User: A tyrosine sits between an arginine and a leucine on a helix of the ECF RNA polymerase sigma factor SigW, offering both an aromatic ring and a hydroxyl group. How does this 79-residue minibinder meet that site?

Target sequence: MTGPLRIDPDRDLVLECQGEPDRGFQGAFRQLYDLYKDRVYNVCFRITGNATDAMDASQETFGILHRKVGAFRFESKFSSWVYRIAVNASIDIKRRSGARAVASLDSMRSSAVDGSSSLDIRDEDTEAPAAAASRHELEIDVQRAIDRLSPKMRAIIVLRYLESLSYEEISDSLQISLGTVKSRLSRAHAALDRELTPMLDRHFIN

Starting binder: MITKEELLKLPLSDRTFVFAAQFNSDDKEIEEFFKNFSKEEAFELLLAMLKVFFKRFSEKNEEKLKEVLKRFYKVYKKR

In silico complex, binder last:
Amino acid sequence: MTGPLRIDPDRDLVLECQGEPDRGFQGAFRQLYDLYKDRVYNVCFRITGNATDAMDASQETFGILHRKVGAFRFESKFSSWVYRIAVNASIDIKRRSGARAVASLDSMRSSAVDGSSSLDIRDEDTEAPAAAASRHELEIDVQRAIDRLSPKMRAIIVLRYLESLSYEEISDSLQISLGTVKSRLSRAHAALDRELTPMLDRHFIN
Amino acid sequence: MITKEELLKLPLSDRTFVFAAQFNSDDKEIEEFFKNFSKEEAFELLLAMLKVFFKRFSEKNEEKLKEVLKRFYKVYKKR
């Protein structure tokens, strides 16, 4: 336990956030934000499935970090704690969005978030239009496959395969045993592979 | 040529670029390289390659990455 805390790559920066209240906190926390903003957003996006919810979950994550970094005690890696907050915020956002249902003014946008061609408006790259459309379609299909998993399965898939966490880091982030990490990953692999296969066959096999 | 052990020590995000650097290998060399990969290890690489493929690249680099992904998926699916 204590050995990994000594070599936590975030240790000095986190300790700076925990130091004297008026000295360096804003600068140190800004550095934490810059270090984690893209990683947190990516986790949130893949769990929530759309940009609006991902932004909301990411903002909530950094709000919680801002309030609670002073209480972090290095019982696990700081990054594992950040991911735990991001996963929980993303699951909570999905529950709130599901409960608010169809009356949302963003129904058109949420239904088209992954299909929103706003990213593909960058056709000014050297990319051929047919190639851009095929890549965009594959990305939509992959996200749809992820969206068919439960939020807990999405979280472990995202942490393991998209954020490259070790089993130990996932265990710390999700607060589950290593044995549970292995068994949930096995189930999540099977579920996602089953959802991806027909889509990947369409894109890569005649 | 990188070994399986060297590849698996890399972060998942880096594995795609290293694998793509071996893009000129024929399908039998790809099959031989992955024969000792577990299903989980192969699935991890598949997802990492999909993630990188969604990034924007020049037309030539994207087509090369798509061909590498297609060849890998055919090997992956046989497992």
């Amino acid at each position: 336990m204590t050995g990994p805390l000594r070599i936590d790559p975030d240790r000095d920066l986190v300790l700076e956030c925990q130091g004297e209240p008026d000295r360096g906190f804003q600068g140190a926390f800004r550095q934490l934000y810059d270090l984690y903003k893209d990683r947190v957003y990516n986790v949130c996006f893949r769990i929530t499935g759309n940009a609006t919810d991902a932004m909301d979950a990411s903002q909530e994550t950094f709000g919680i970090l801002h309030r609670k970094v002073g209480a972090f005690r290095f019982e696990s890696k700081f990054s594992s704690w950040v991911y735990r907050i991001a996963v929980n915020a993303s699951i909570d956002i999905k529950r709130r969005s599901g409960a608010r249902a169809v009356a949302s003014l963003d129904s058109m946008r949420s239904s088209a978030v992954d299909g929103s061609s706003s990213l593909d408006i960058r056709d000014e790259d050297t990319e051929a239009p047919a190639a851009a459309a095929s890549r965009h379609e594959l990305e939509i299909d992959v996200q749809r496959a992820i969206d068919r998993l439960s939020p807990k399965m999405r979280a472990i898939i995202v942490l393991r395969y998209l954020e490259s966490l070790s089993y130990e880091e996932i265990s710390d982030s999700l607060q589950i045993s290593l044995g549970t990490v292995k068994s949930r990953l096995s189930r999540a692999h099977a579920a996602l592979d089953r959802e991806l296969t027909p889509m990947l066959d369409r894109h890569f096999i005649n | 040529m990188i070994t399986k052990e060297e590849l698996l020590k890399l972060p998942l995000s880096d594995r795609t670029f290293v694998f793509a650097a071996q893009f000129n290998s024929d399908d039998k060399e790809i099959e031989e390289f992955f024969k000792n990969f577990s299903k989980e290890e192969a699935f991890e690489l598949l997802l990492a390659m999909l993630k990188v493929f969604f990034k924007r690249f020049s037309e030539k680099n994207e087509e090369k990455l798509k061909e590498v992904l297609k060849r890998f998926y055919k090997v992956y699916k046989k497992r």

Expert: The structures and outcomes here are all computed predictions, with no binding measurements behind them. That tyrosine is the target's Y161, and binder residues L12, F43, E44 and L47 gather around it. The binder's fourth helix also reaches target L138, V142 and L200, while its fifth lies against target D201, F204 and I205. Each trial edits the binder and is compared with the baseline, the best design so far.

User: What happens in the first trial, with E44V, K70V and K74I?

Expert: These edits are expected to reduce affinity. In the baseline, binder E44 forms a salt bridge with target R160, K70 rests against target F204, and K74 grazes the same area. The variant cannot be placed reliably, so its contacts are unknown. Valine cannot make that salt bridge, which is one plausible cost.

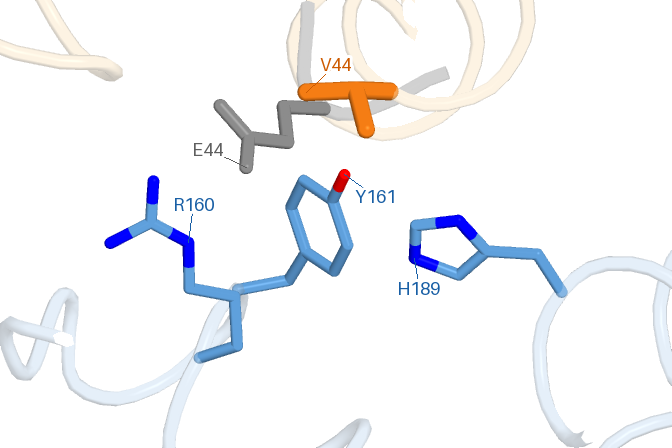
Binder edit E44V is shown with the old side chain in gray, the new one in orange, and target R160, Y161 and H189 in blue. Each close-up shows one of several predicted models, with close polar atoms joined by dashes; the text goes by what most predictions agree on, which may be fewer bonds.

User: What about L12P with L46N?

Expert: The pair is predicted to destabilize the complex greatly. Binder L12, in the second helix, touches target R160, Y161 and S164, and its backbone hydrogen-bonds to S164. Binder L46 meets target L200. No dependable arrangement emerges afterward. Proline may distort the helix, and asparagine would put a polar group against a hydrophobic partner.

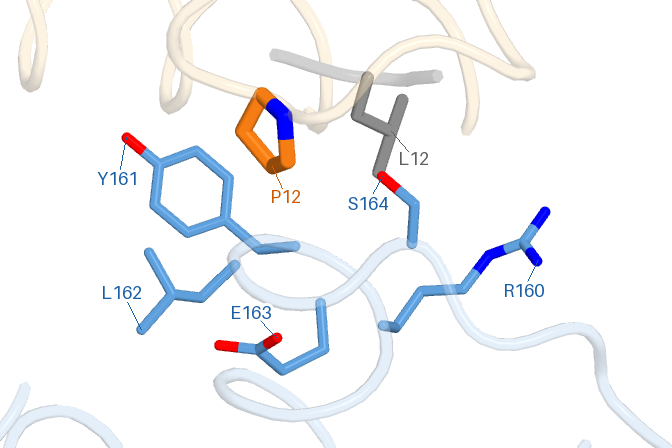
Binder edit L12P appears beside target residues R160 through S164.

User: How do F53D and R56E fare?

Expert: Predicted affinity is about the same, so the baseline stays. Binder F53 lies against target R135 and L138, whereas the aspartate sits near the like charge of target E139. In the binder's loop, R56 is close to the positive target R135, and the glutamate finds no lasting partner. Relief of one repulsion may offset the new one and the lost packing.

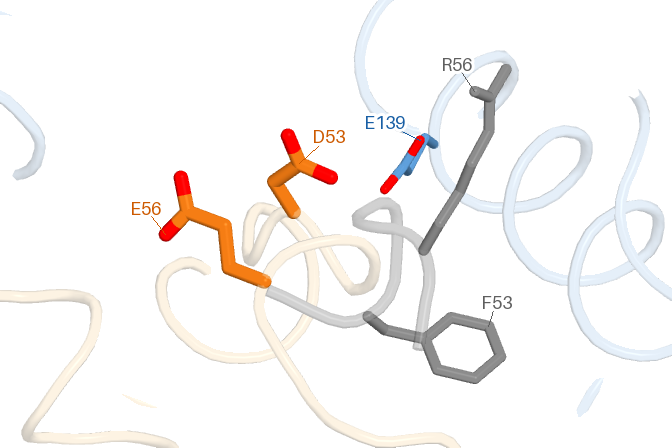
Edits F53D and R56E are shown near target E139, with the old binder laid onto the new pose.

User: And R56K together with Y76N?

Expert: By the model, binding is about as likely as before, and neither edit is kept. The lysine only brushes target R135. Binder Y76, in the fifth helix, hydrogen-bonds to target D193, while the shorter asparagine holds no steady contact. That bond therefore seems dispensable here.

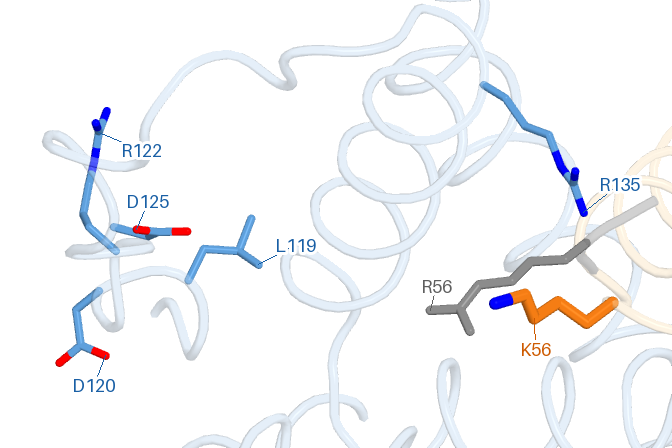
Binder edit R56K is drawn with target L119, D120, R122, D125 and R135.

User: What do L12I and R56Y do?

Expert: They leave the predicted stability of the complex essentially unchanged, and the baseline stands. Isoleucine only skims target S164, where leucine also reaches R160 and Y161. Tyrosine removes a positive charge near target R135 but settles on no partner. Elsewhere, binder F57 gains contact with target R135 and binder E40 leaves target H189, so small shifts may cancel.

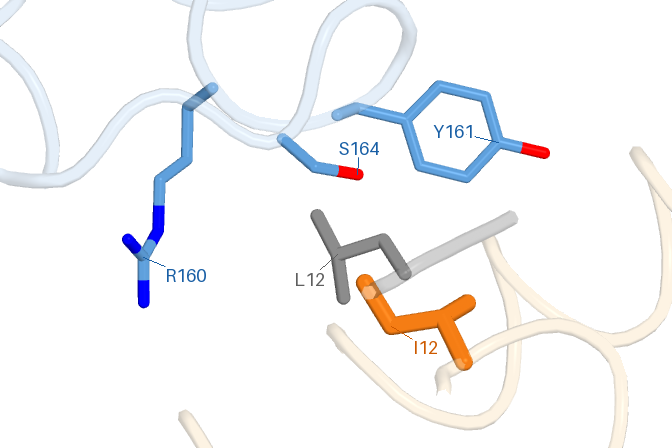
Binder edit L12I is shown beside target R160, Y161 and S164.

User: How does the design respond to E40G, L47R and K77R?

Expert: It is far less likely to bind, by the model. In the baseline, binder E40 touches target H189, L47 nestles against target Y161 and L192, and K77 pairs with target D201. The new contacts are too uncertain to read. Arginine at 77 preserves the charge, but at 47 it would bring charge into a hydrophobic patch. Glycine could also loosen the fourth helix.

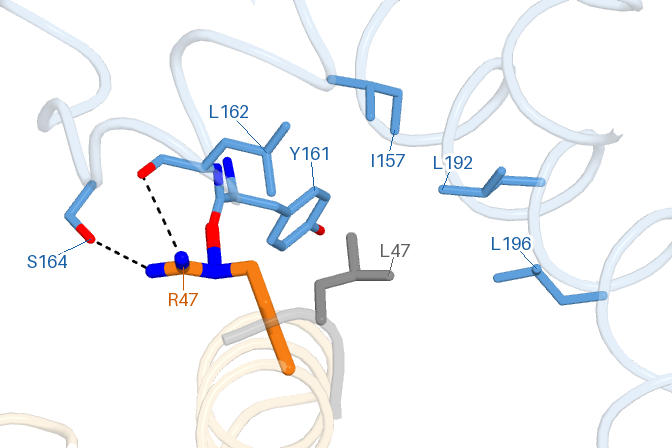
Binder edit L47R appears among target I157, Y161, L162, L192 and L196.

User: What follows from E44D, F53Q and L69Q?

Expert: The combination is predicted to destabilize the complex, and it yields no trustworthy placement. Aspartate keeps the charge of binder E44 but may be too short to reach target R160 as well. The glutamines replace binder F53, against target R135 and L138, and binder L69, against target F204. Since position 53 tolerates aspartate in an earlier trial, the other edits are likelier causes.

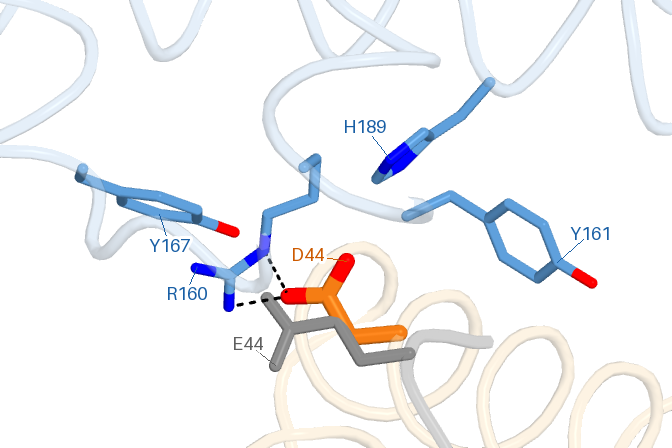
Binder edit E44D is drawn with target R160, Y161, Y167 and H189.

User: And L47Y with E59M?

Expert: These are expected to reduce affinity. Binder L47 fits against target Y161 and L192, while loop residue E59 hardly reaches target E127 and A128. The model does not settle on a bound arrangement, but a reasonable guess is that tyrosine is too bulky for the leucine's space.

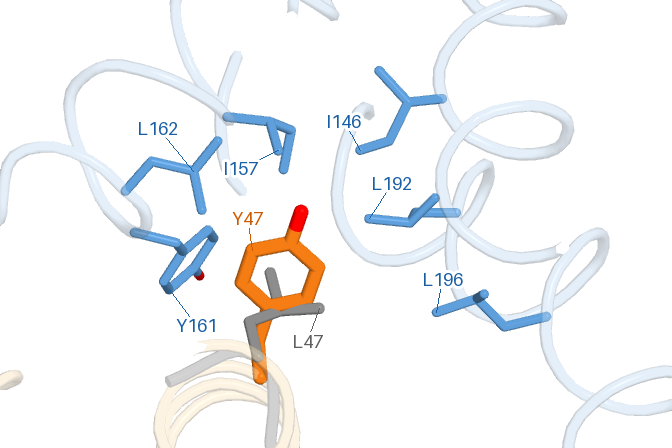
Binder edit L47Y is shown among target I146, I157, Y161, L162, L192 and L196.

User: What about E40L and L69M?

Expert: No real change in affinity is expected, so the starting design remains the baseline. Leucine touches target H189 as the glutamate does, and methionine takes over the contact with target F204. Binder L12 loses its packing against target S164. Both edited positions appear to accept another side chain that covers the same spot.

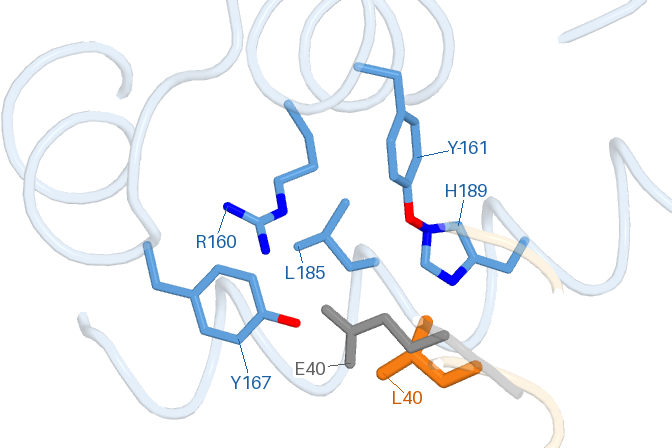
Binder edit E40L appears with target R160, Y161, Y167, L185 and H189.

User: How do L12N, E62K and K70L turn out?

Expert: The model makes binding much less likely and offers no reliable geometry. Asparagine would weaken the nonpolar contact that binder L12 makes around target Y161. Binder E62 forms a salt bridge with target R135, which lysine could turn into repulsion. Leucine at 70 seems chemically suited to target F204, though the three effects cannot be separated.

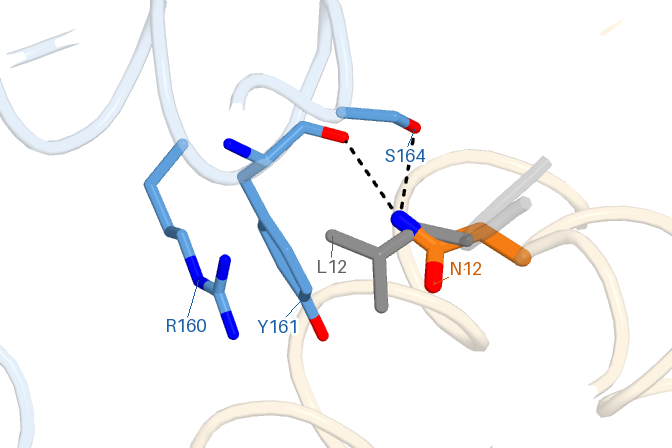
Binder edit L12N is drawn beside target R160, Y161 and S164.

User: What happens with L47I and F53Y?

Expert: Together they are expected to enhance affinity, and both enter the baseline. Isoleucine keeps the leucine's contact with target Y161 but not with L192. Tyrosine lies against target R135 and L138, just as phenylalanine does, and binder L12 slips away from target Y161. These contacts do not explain the gain.

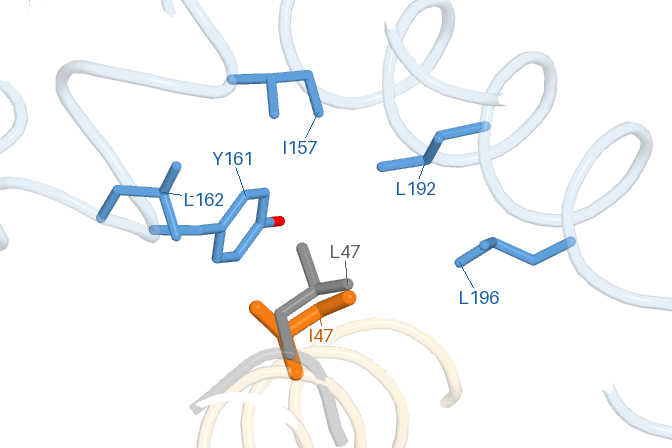
Binder edit L47I is shown among target I157, Y161, L162, L192 and L196.

User: On that baseline, what do L12I and E62I do?

Expert: The complex is predicted to be about equally stable, and neither edit is carried forward. Binder L12 has no steady partner in this baseline, while isoleucine reaches target S164. At 62, isoleucine gives up the salt bridge to target R135 but lies against both R135 and E127. Packing may compensate for the lost charge pair.

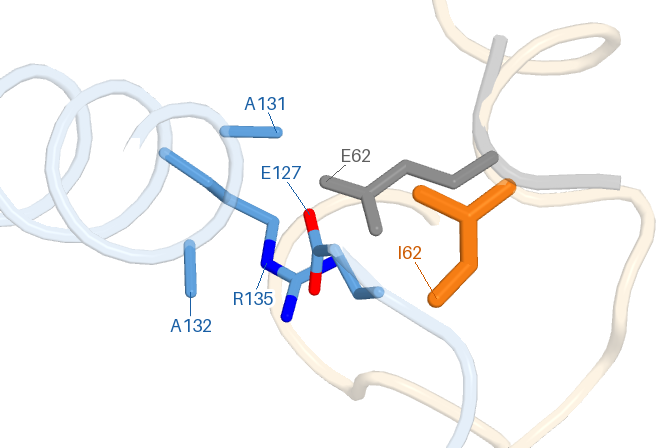
Binder edit E62I appears with target E127, A131, A132 and R135.

User: And K39Y, F43R and Y76N?

Expert: This set is expected to reduce affinity sharply. Binder F43 sits among target Y161, H189, L192 and D193, whereas K39 merely grazes target H189. The variant's placement is uncertain. Losing the bond from binder Y76 to target D193 is tolerated earlier, so suspicion falls mainly on arginine's charge in the partly hydrophobic space at 43.

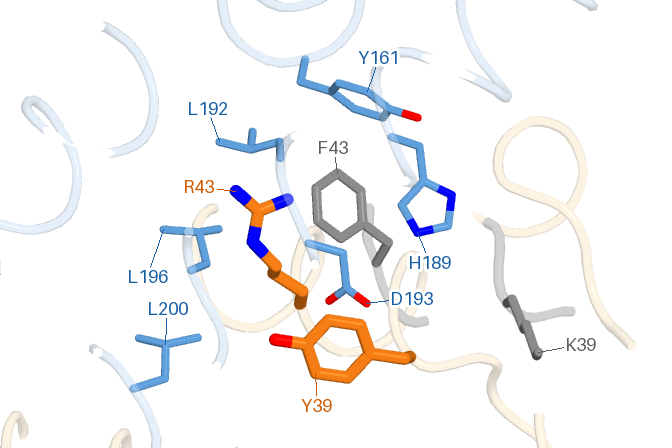
Edits F43R and K39Y are shown near target Y161, H189, L192 and D193, with the variant laid onto the earlier design's pose.

User: What comes of L12I with K51F?

Expert: The pair is predicted to stabilize the complex, and both edits join the baseline. Binder K51 touches target L162 and hydrogen-bonds to its backbone. Phenylalanine trades that bond for broader hydrophobic contact with target I146, Y161 and L162. Binder I12 now meets target R160, Y161 and S164, and hydrogen bonds appear from binder S13 to target S164 and from binder E40 to target H189. The earlier neutral trials containing L12I point toward the ring as the cause, but K51F is not tested alone.

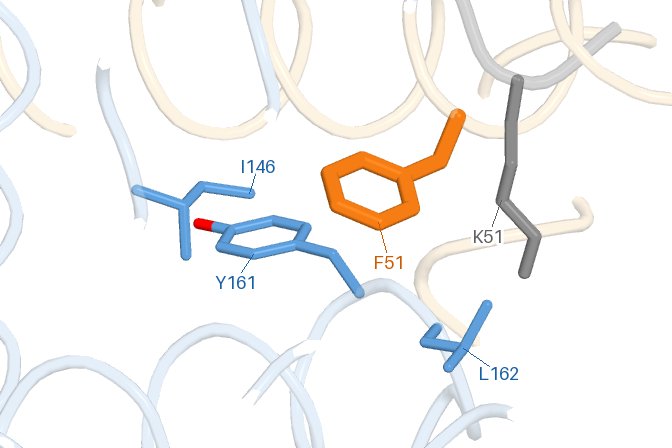
Binder edit K51F is drawn with target I146, Y161 and L162.

User: How about E44R and Y73M?

Expert: By the model, this variant is less likely to bind. Binder E44 pairs with target R160 and hydrogen-bonds to target Y167. Arginine loses both interactions and bonds to target H189 instead. Methionine still touches target L200 and F204, but lacks the hydrogen bonds from binder Y73 to target D201 and the T197 backbone. Either set of lost polar contacts could account for the decline.

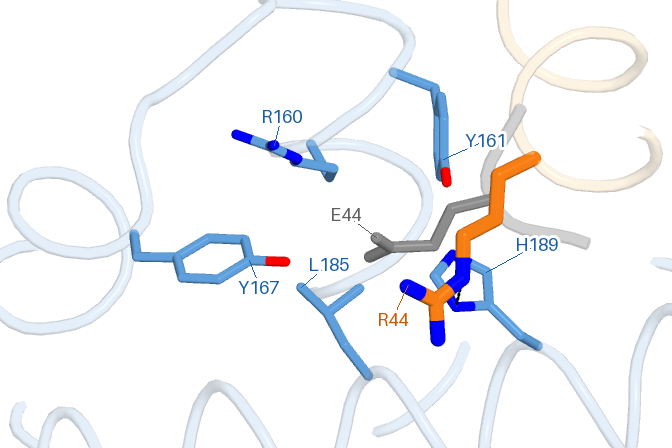
Binder edit E44R appears beside target R160, Y161, Y167, L185 and H189.

User: What do L50Y and E62P bring?

Expert: They are predicted to destabilize the complex. Binder L50 touches target L138 and L200, while the larger tyrosine meets V142 and L200. Proline loses the contact with target R135 and may disturb the binder's fifth helix. Because isoleucine at 62 drops the same salt bridge without evident harm, backbone strain or crowding at 50 is the more plausible explanation.

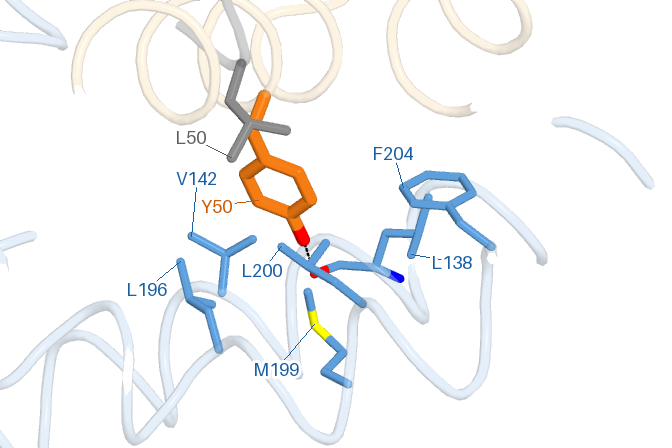
Binder edit L50Y is shown among target L138, V142, L196, M199, L200 and F204.

User: And S13H, F43L and E62I?

Expert: This design is more likely to bind, by the model, and becomes the baseline. Binder S13 hydrogen-bonds to target S164. Histidine rests against that serine, keeps a bond to it through the backbone, and adds one to the backbone of target Y161. Leucine at 43 retains target H189 and D193 but lets go of L192. Isoleucine at 62 again exchanges its salt bridge for packing against target E127 and R135, and binder R56 gains a salt bridge to E127. The added polar contacts may help, although no single edit can take the credit.

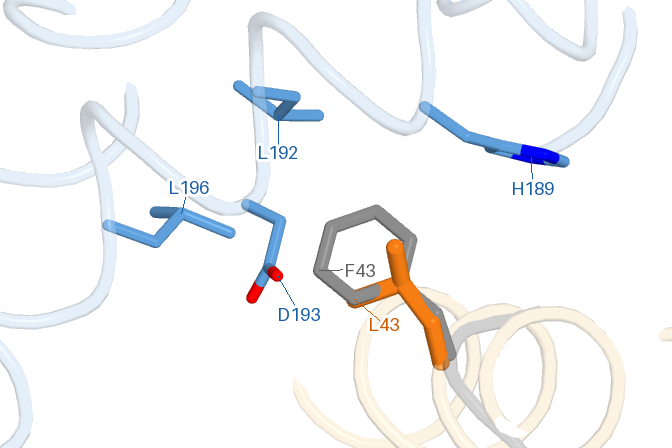
Binder edit F43L is drawn with target H189, L192, D193 and L196.

User: What happens with I12Q, F54Q and Y76R?

Expert: They are expected to reduce affinity greatly, so the baseline holds. Glutamine at 12 loses target R160, and neighboring binder H13 loses its bond to the target Y161 backbone. Glutamine at 54 stays against target E139 and V142, with a hydrogen bond to target R46 replacing the backbone bond to R135. Arginine at 76 turns a hydrogen bond with target D193 into a salt bridge. The new polar contacts apparently cannot make up for the hydrophobic surface removed at 12 and 54.

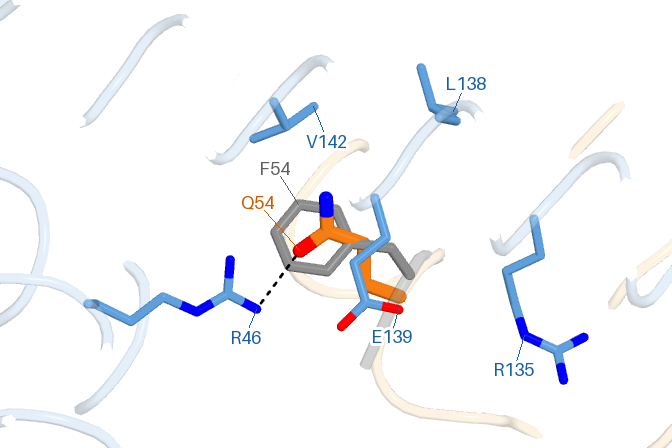
Binder edit F54Q appears with target R46, R135, L138, E139 and V142.

User: Which design is best overall?

Expert: The one carrying L12I, S13H, F43L, L47I, K51F, F53Y and E62I. By the model, it is far more likely to bind than the starting design, and its interface is predicted with confidence.

Final binder: MITKEELLKLPIHDRTFVFAAQFNSDDKEIEEFFKNFSKEEALELLIAMLFVYFKRFSEKNIEKLKEVLKRFYKVYKKR

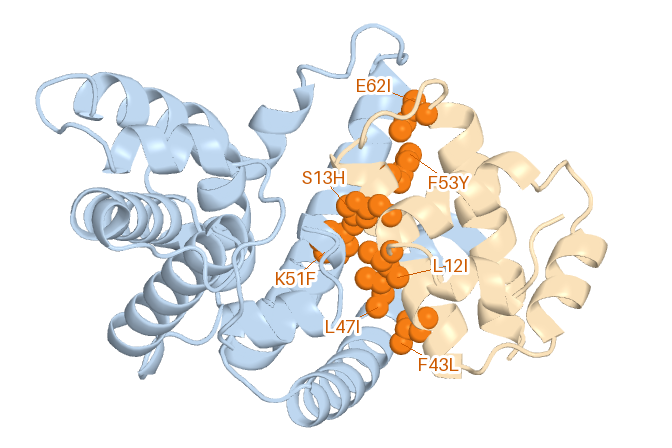
The whole final complex is shown with the target in pale blue, the binder in pale orange, and side chains that differ from the start as orange spheres.

User: So what does this target want from a binder?

Expert: The predictions favor hydrophobic cover around target Y161, with leucine or isoleucine at binder positions 12 and 47 and phenylalanine at 51. Along the binder's fourth helix, they favor leucine or phenylalanine at 43, leucines at 46 and 50 toward target L200, and phenylalanine at 54 against target V142. The preferred polar anchors are binder E44 for target R160 and Y167, binder H13 for target Y161 and S164, and binder Y73 for target T197 and D201. Binder positions 53, 56 and 76 look more permissive, and 62 accepts glutamate or isoleucine.

Because the edits come in groups, these preferences are inferences. The predictions disfavor designs with polar amides at binder positions 12, 46 or 54, arginine at 43 or 47, tyrosine at 47 or 50, proline in the contacting helices, or a shortened, neutral or positive replacement for E44.